Designing a minibinder against cysteine dioxygenase

The target is cysteine dioxygenase from Eumetazoa: MESYESNPAEWMKYAQFDQYRYTRNLVDKGNGKFNLMILCWGEGHGSSIHDHTDSHCFMKILQGNLKETLFEWPGKKGTGAMTKKSERVLGENQCAYIHDSIGLHRVENTSHTESAVSLHLYSPAFDNCNTFDQRTGHKHKVKMTFYSQFGERTPGATAVSQENN

The starting binder has 71 residues: DDDIDEIMEEMLEEFIEDGERRLRERRENGSDDASVSSLLMFIRFAQSALRQVRRRRRRRRRRRRRRRRAQ

Predicted structure:
Amino acid sequence: MESYESNPAEWMKYAQFDQYRYTRNLVDKGNGKFNLMILCWGEGHGSSIHDHTDSHCFMKILQGNLKETLFEWPGKKGTGAMTKKSERVLGENQCAYIHDSIGLHRVENTSHTESAVSLHLYSPAFDNCNTFDQRTGHKHKVKMTFYSQFGERTPGATAVSQENN
Amino acid sequence: DDDIDEIMEEMLEEFIEDGERRLRERRENGSDDASVSSLLMFIRFAQSALRQVRRRRRRRRRRRRRRRRAQ
């Protein structure tokens, strides 16, 4: 492999898993310019279909595999099942990019036996996004919170307060 | 698509440059080793991602040239 391979010792303190839902773990705030975070996906964990609030999103797989499903933006009415554009599986050290101009996506760890870990860079930083109901296209604005920050568990954070993405 | 990869390349280059500047500042200010280590992790991952994006862009340019010649 010609590229840098992930080394768990470098990111393990940020990799905090929850039994029921994937977690968002803040690594660095980039002086307000970006958020760098590690997401941990237990077996079968997945996100909602969501946008990125006009921010650029870079994702790199550190461990395991993640399936990315792209969806088209729903029409103005927002009625009816959402249209899938494509899907792919990203493996260790692979990178992906998304911005609202490309569409919406869902990310899932479809393995029943292996966890997954991904590194995410958002520029600019944002703390809310919209999630979308696949059956109807209806959207809901959600506030995104962190399971941990700088390696420390956020007091009072729960799976319910962790938002998709 | 090459337009997307161009955006990624520019973003990653900017992040690496900014990260290296921040690393020098943290070392000069006596920041703890954990803070320096996490920034090094970020820089190295960004460098790896940049290499992948550049490789994809070169491959796309070669495919585009072959298609034009075949027409």
């Amino acid at each position: 492999m010609e590229s840098y391979e992930s080394n768990p010792a470098e990111w393990m303190k940020y990799a905090q898993f929850d039994q029921y839902r994937y977690t968002r773990n803040l690594v660095d705030k980039g002086n307000g310019k970006f958020n760098l975070m590690i997401l941990c996906w237990g077996e079968g964990h997945g996100s909602s279909i969501h946008d990125h609030t006009d921010s650029h999103c870079f994702m790199k797989i550190l461990q395991g595999n993640l399936k990315e499903t792209l969806f088209e933006w729903p029409g103005k009415k927002g009625t009816g099942a959402m249209t899938k554009k494509s899907e792919r599986v990203l493996g260790e050290n692979q990178c992906a990019y998304i911005h609202d101009s490309i569409g919406l996506h869902r990310v899932e760890n479809t393995s029943h036996t292996e966890s997954a870990v991904s590194l995410h860079l958002y520029s600019p930083a944002f703390d809310n996004c919209n999630t979308f109901d696949q059956r109807t296209g209806h959207k809901h604005k959600v506030k995104m919170t962190f399971y941990s920050q700088f390696g420390e568990r956020t007091p009072g954070a729960t799976a319910v307060s962790q938002e998709n993405n | 698509d090459d337009d997307i990869d161009e955006i990624m390349e520019e973003m990653l280059e900017e992040f690496i440059e900014d990260g290296e500047r921040r690393l020098r500042e943290r070392r000069e200010n006596g920041s703890d080793d954990a803070s320096v280590s996490s920034l090094l992790m970020f820089i190295r991952f960004a460098q790896s991602a940049l290499r992948q994006v550049r490789r994809r862009r070169r491959r796309r340019r070669r495919r585009r040239r072959r298609r034009r010649r075949a027409q």

All structures and outcomes here are computed rather than measured, with each effect judged by comparing predicted interfaces.

What does M8Y/M41K do to the starting binder? The variant scores far below it and is dropped. In the original, Met8 on the binder's first helix rests against the target's Phe58 and Tyr97, while Met41 on the second helix meets the target's Glu10, Trp11 and Tyr14. The variant cannot be placed reliably. A bulky ring at 8 or a charge near aromatic side chains at 41 could be responsible.

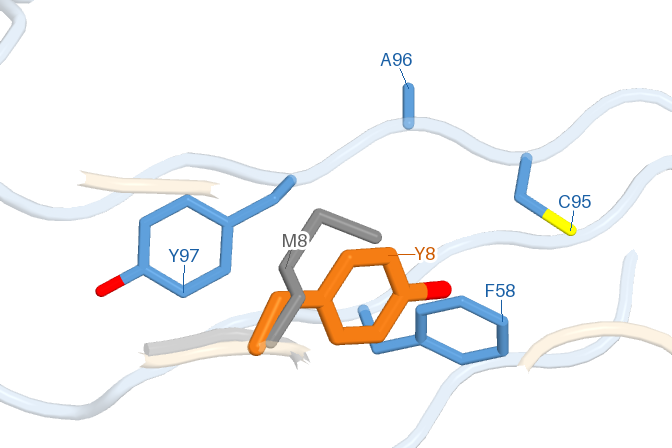
M8Y is laid onto the earlier pose beside target Phe58, Cys95, Ala96 and Tyr97, with the old side chain gray, the new one orange and target residues blue. In every panel, a dashed line is a polar contact in that particular model; only those that persist from model to model count as bonds in the text.

How does F15N/D18Y, in the first helix, fare? It scores above the start and becomes the best design so far. Phe15 lay against the target's Leu121 and Ser123, whereas Asn15 hydrogen bonds to that serine. Asp18 formed a salt bridge with the target's Lys33, and Tyr18 instead leans on that lysine and neighboring Phe34. Together, the new contacts seem to outweigh the losses, which include a hydrogen bond from the binder's Gln52 to the backbone of target Asn93.

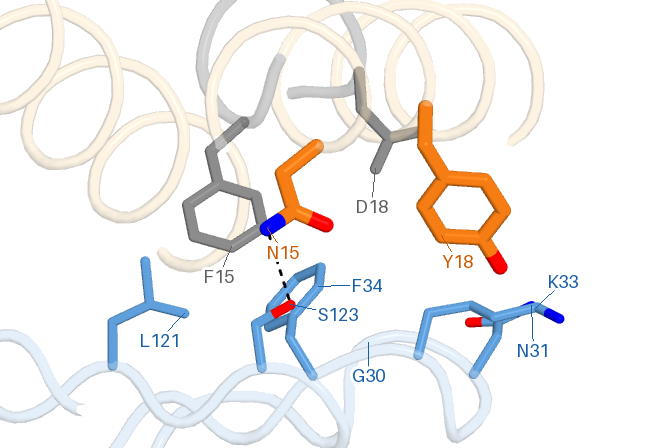
D18Y and F15N are shown with target Gly30, Asn31, Lys33, Phe34, Leu121 and Ser123.

What follows from Y18N/Q52Y? This variant scores below the best design so far and is set aside. The short Asn18 only grazes the target's Gly30, Lys33 and Phe34, which suggests that a ring covers this patch better. In the second helix, Gln52 touched the target's Cys95, but Tyr52 finds no lasting partner, so either substitution may carry the cost.

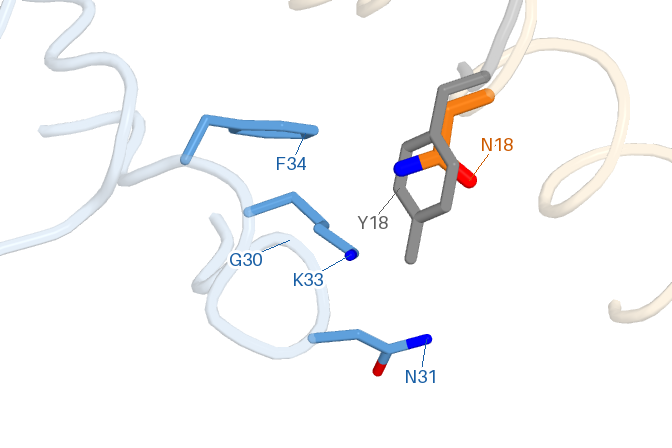
Y18N is shown with target Gly30, Asn31, Lys33 and Phe34.

And F42Y/S48D, both in the second helix? The pair scores above the best design so far and is carried forward. Tyr42 sits against the target's Phe34 and Leu121, just as phenylalanine did. Asp48 keeps the serine's contact with target Tyr4 and adds a salt bridge to target Lys60. That charge pairing is the most visible explanation, although this variant cannot separate it from the added hydroxyl at 42.

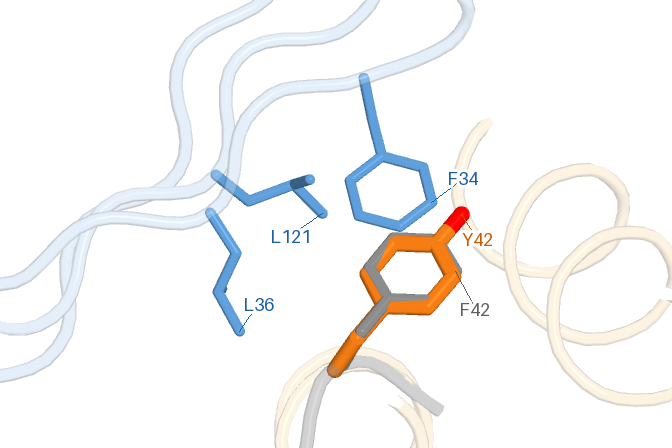
F42Y appears beside target Phe34, Leu36 and Leu121.

Where does M41L/Y42L land? It scores far below the best design so far, so Met41 and Tyr42 stay. Met41 brushed several target residues, including Trp11 and Val27, while Leu41 settles against the target's Tyr4 and Leu119. Leu42 keeps target Phe34 but trades Leu121 for Leu36. Meanwhile the target's Asp28 loses both a salt bridge from binder Arg26 and a hydrogen bond from binder Ser38. The branched leucines may seat the helix differently, even though they suit a hydrophobic surface.

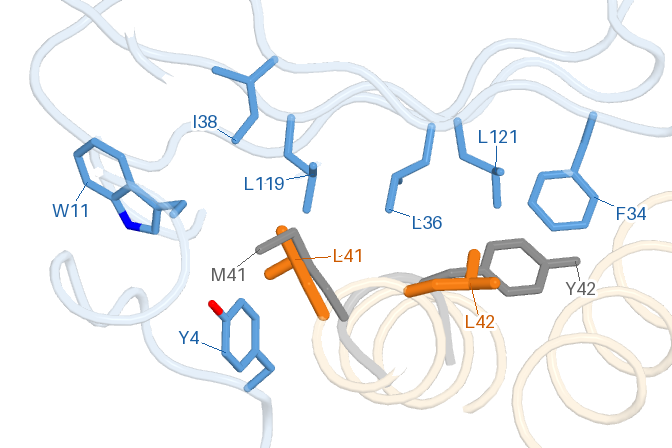
M41L and Y42L are drawn among target Tyr4, Trp11, Phe34, Leu36, Ile38, Leu119 and Leu121.

What happens with F45A/D48L? The result falls far below the best design so far and is discarded. The binder's Phe45 had been nestled against two stretches of target strand, Phe58 to Lys60 and Leu119 to Leu121. Alanine is too small to span them, and leucine cannot replace the salt bridge from Asp48 to target Lys60. These losses probably explain why no dependable arrangement of the complex emerges.

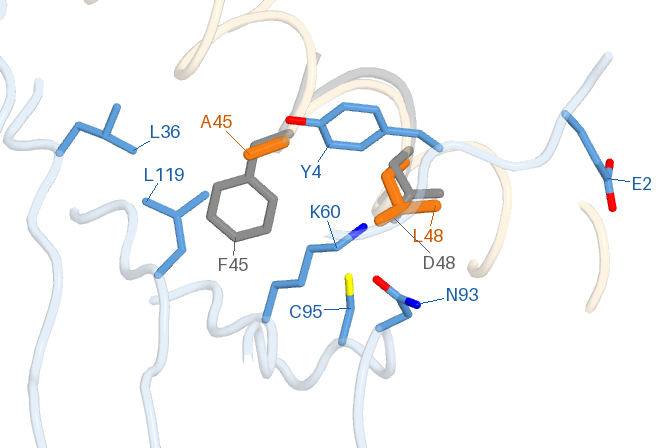
F45A and D48L are laid onto the earlier pose near target Tyr4, Leu36, Lys60, Cys95 and Leu119.

What about D48L/R55K? It scores below the best design so far, and neither substitution is kept. Leu48 touches the target's Cys95, giving up the aspartate's contacts with target Tyr4 and Lys60. Binder position 55 has no consistent partner as arginine or lysine, so the change at 48 is the likelier cause. The milder drop also suggests that F45A contributed to the previous result.

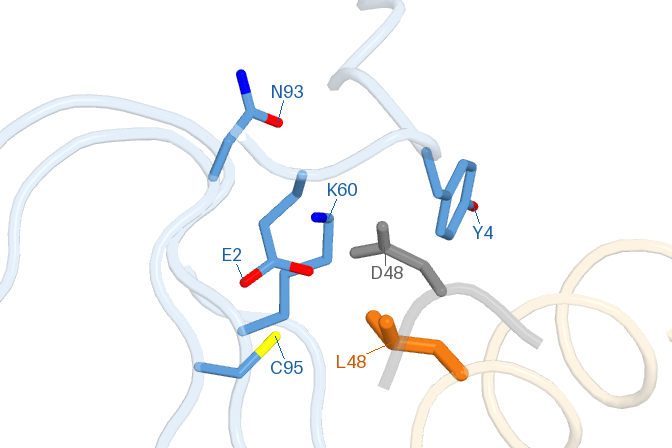
D48L is shown with target Glu2, Tyr4, Lys60, Asn93 and Cys95.

How does the binder respond to Y18H/F45H? It scores far below the best design so far, which stays in place. Tyr18 had lain against the target's Lys33 and Phe34 while hydrogen bonding to the backbone of Gly30, and Phe45 had covered the patch around target Phe58 and Leu119. Histidine is smaller than either and more polar than phenylalanine, so a ring alone may not suffice. The variant's placement is too uncertain to confirm this.

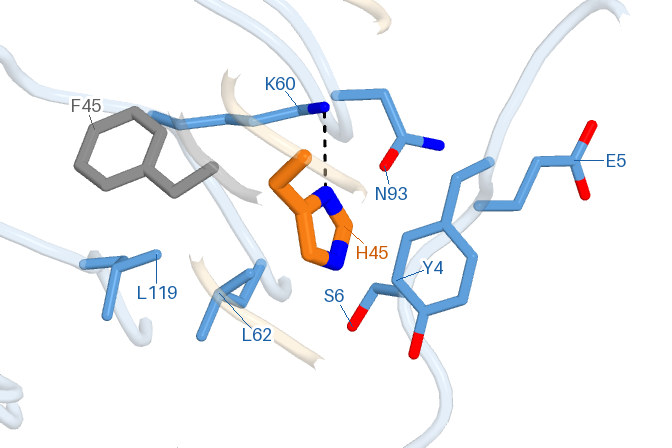
F45H is drawn with target Tyr4, Glu5, Ser6, Lys60, Leu62, Asn93 and Leu119.

What comes of M41H/R44I? This pair scores far below the best design so far and is rejected. Arg44 had rested on the target's Tyr4 and paired with its Glu10, a salt bridge that isoleucine cannot make. His41 puts a rigid, polar ring where flexible methionine lightly touched a mostly hydrophobic surface. Either could be disruptive, and the variant yields no trustworthy pose to tell them apart.

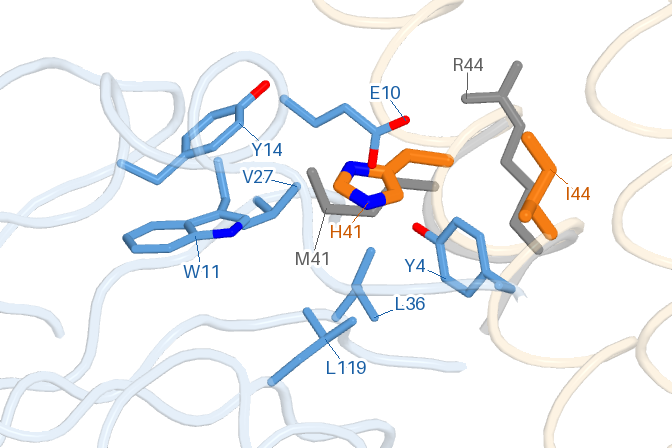
M41H and R44I are laid onto the earlier pose near target Tyr4, Glu10, Trp11, Tyr14 and Val27.

How does I7W/R51P compare? It scores far below the best design so far and goes no further. Ile7 in the first helix only skimmed the target's His56, as Arg51 in the second did the target's Glu2 and Tyr4, so lost contacts explain little. The variant has no reliable placement. Proline may disrupt the second helix, or tryptophan may be too bulky for its site.

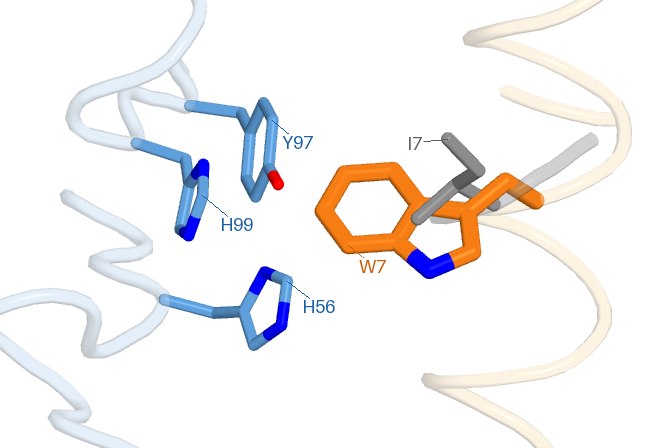
I7W is laid onto the earlier pose beside target His56, Tyr97 and His99.

What is the effect of Y18F/R26Y? The variant scores far below the best design so far and is dropped. Phenylalanine lacks the hydroxyl with which Tyr18 can bond to the backbone of target Gly30, and tyrosine lacks the charge that paired Arg26 with target Asp28. Removing both polar links may unseat this end of the first helix, though the predicted pose is too doubtful to show how.

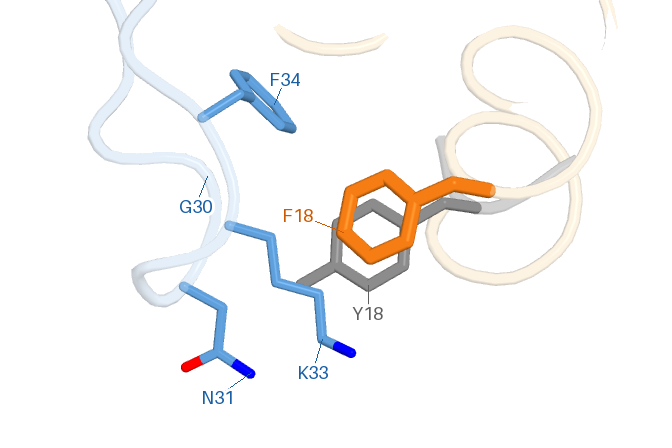
Y18F appears with target Gly30, Asn31, Lys33 and Phe34.

Where does E14D/R44N land? It scores above the best design so far and takes its place. Glu14 had no regular partner, but the shorter Asp14 forms a salt bridge with the target's Lys33. Asn44 stays against target Tyr4 while giving up the arginine's bridge to Glu10. Elsewhere, binder Tyr18 closes in on target Gly30, binder Met41 meets target Val27, and the backbone of binder Leu39 hydrogen bonds to target Asp28. The two substitutions may jointly allow a closer fit.

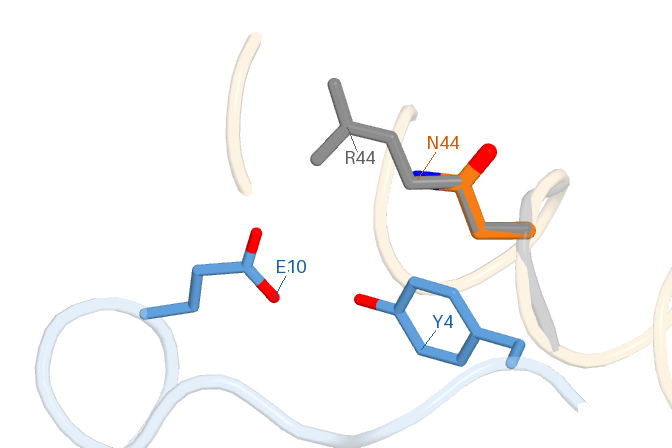
R44N is shown beside target Tyr4 and Glu10.

What does F45D/R51L do? It scores far below the best design so far and is not retained. Arg51 made only glancing contact with the target's Met1 and Tyr4, which points to position 45 as the likelier cause. Aspartate there removes the broad ring and would put a charge against the target's Phe58, Leu119 and Leu121, a cost that nearby Lys60 apparently does not offset. Again, no convincing pose results.

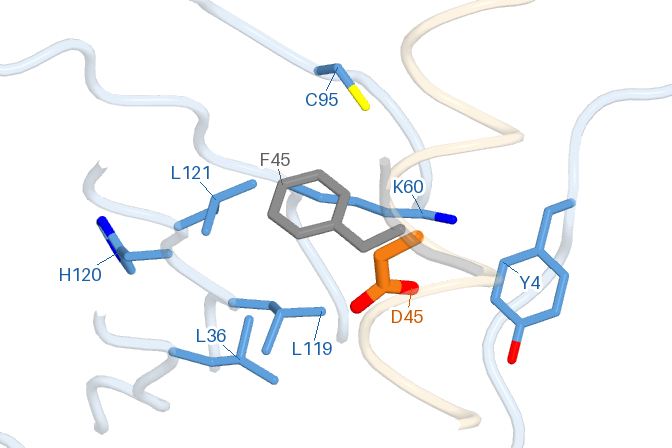
F45D is laid onto the earlier pose among target Tyr4, Leu36, Lys60, Cys95, Leu119, His120 and Leu121.

And R22I/D48N? The pair scores below the best design so far, so Arg22 and Asp48 remain. Ile22 rests on the target's Gly30, which arginine only brushed. Asn48 resembles aspartate in shape but is neutral, and it loses both the salt bridge to target Lys60 and the contact with target Tyr4. The links from binder Asp14 to target Lys33 and from binder Leu39 to target Asp28 also disappear. As with D48L, the result suggests that negative charge matters at 48.

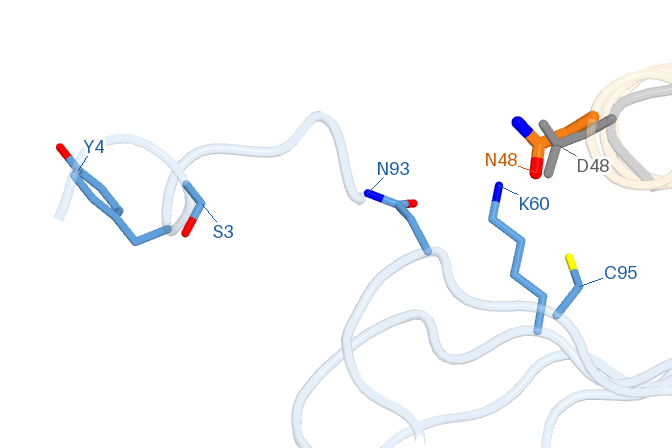
D48N is drawn with target Ser3, Tyr4, Lys60, Asn93 and Cys95.

How does Y42F/R55Q fare? It scores below the best design so far and is set aside. Binder position 55 still makes no stable contact, and Phe42 touches the target's Phe34 and Leu121 as tyrosine did, so direct contacts do not explain the drop. The hydroxyl may help indirectly to position the helix, since binder Leu39 loses its bond to target Asp28 and binder Met41 shifts from target Val27 to Leu36.

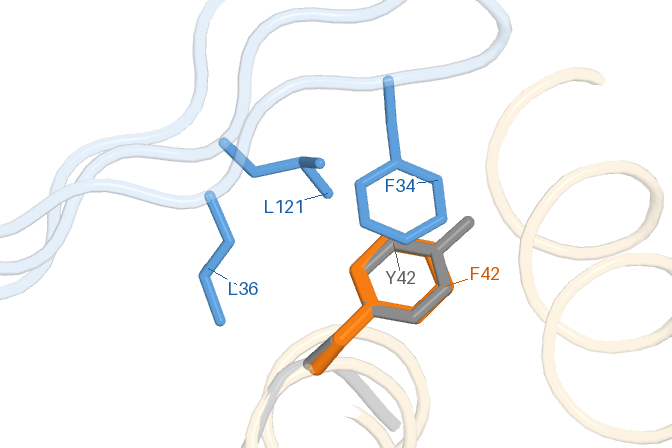
Y42F appears beside target Phe34, Leu36 and Leu121.

What happens with S38R/V53T? It scores about level with the best design so far and is not adopted. Ser38 touched the target's Val27 and Asp28, hydrogen bonding to the latter. Arg38 touches both, reaches the target's Tyr14 and Phe150, and bonds to the backbone of Val27 instead. Binder position 53 has no steady partner either way, while binder Arg51 gains a salt bridge to target Glu5. The added contacts bring no clear benefit, perhaps because holding long, flexible side chains still has a cost.

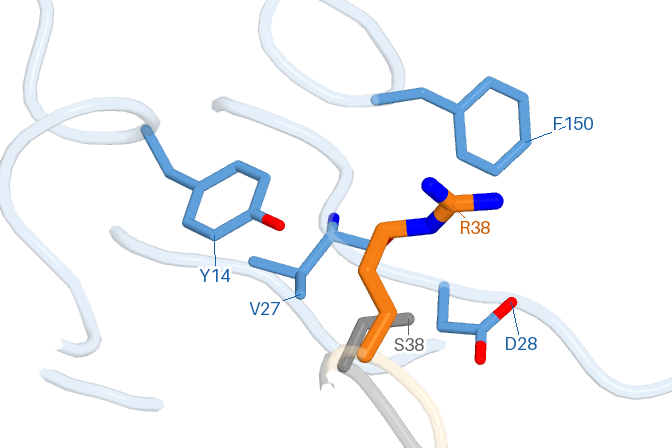
S38R is shown with target Tyr14, Val27, Asp28 and Phe150.

The best design overall carries E14D/F15N/D18Y/F42Y/R44N/S48D, scores far above the start and has a confidently predicted interface: DDDIDEIMEEMLEDNIEYGERRLRERRENGSDDASVSSLLMYINFAQDALRQVRRRRRRRRRRRRRRRRAQ

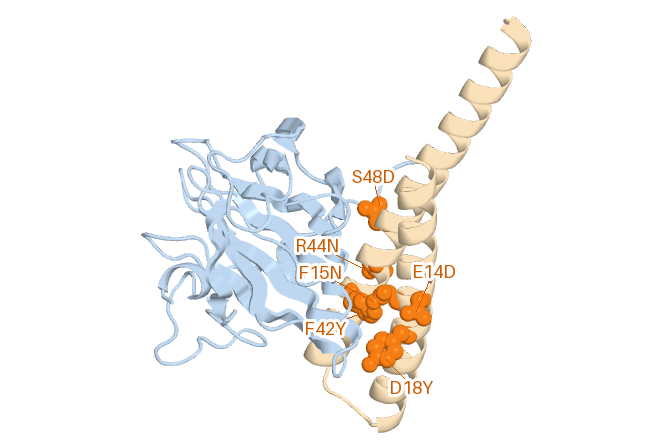
The whole final complex is shown with the target pale blue, the binder pale orange and the side chains that differ from the start as orange spheres.

Against this target, the predictions favor a binder that covers the hydrophobic strand surface and surrounds it with matched polar contacts. On the second helix, they favor a large nonpolar ring at 45 against the target's Phe58, Leu119 and Leu121, tyrosine at 42 against target Phe34 and Leu121, and flexible methionine at 41. Aspartate at 48 complements target Lys60. Asparagine suffices at 44 beside target Tyr4, and position 38 accepts serine or arginine.

On the first helix, the favored design has tyrosine at 18 against the target's Gly30, Lys33 and Phe34. Its Asp14, Asn15 and Arg26 pair with target Lys33, Ser123 and Asp28 respectively, while its hydrophobic Ile4, Met8, Met11 and Leu12 cover the region around target His56, Phe58 and Tyr97.

The predictions disfavor small or polar residues at 45, neutral ones at 48, replacements for Met41 or either tyrosine, and proline within the second helix. Larger aromatics at 7, 8 and 26 also appear only in variants that score poorly. Because the substitutions all come in pairs, each preference is an inference, best supported at positions 18, 41, 42, 45 and 48, where several variants agree.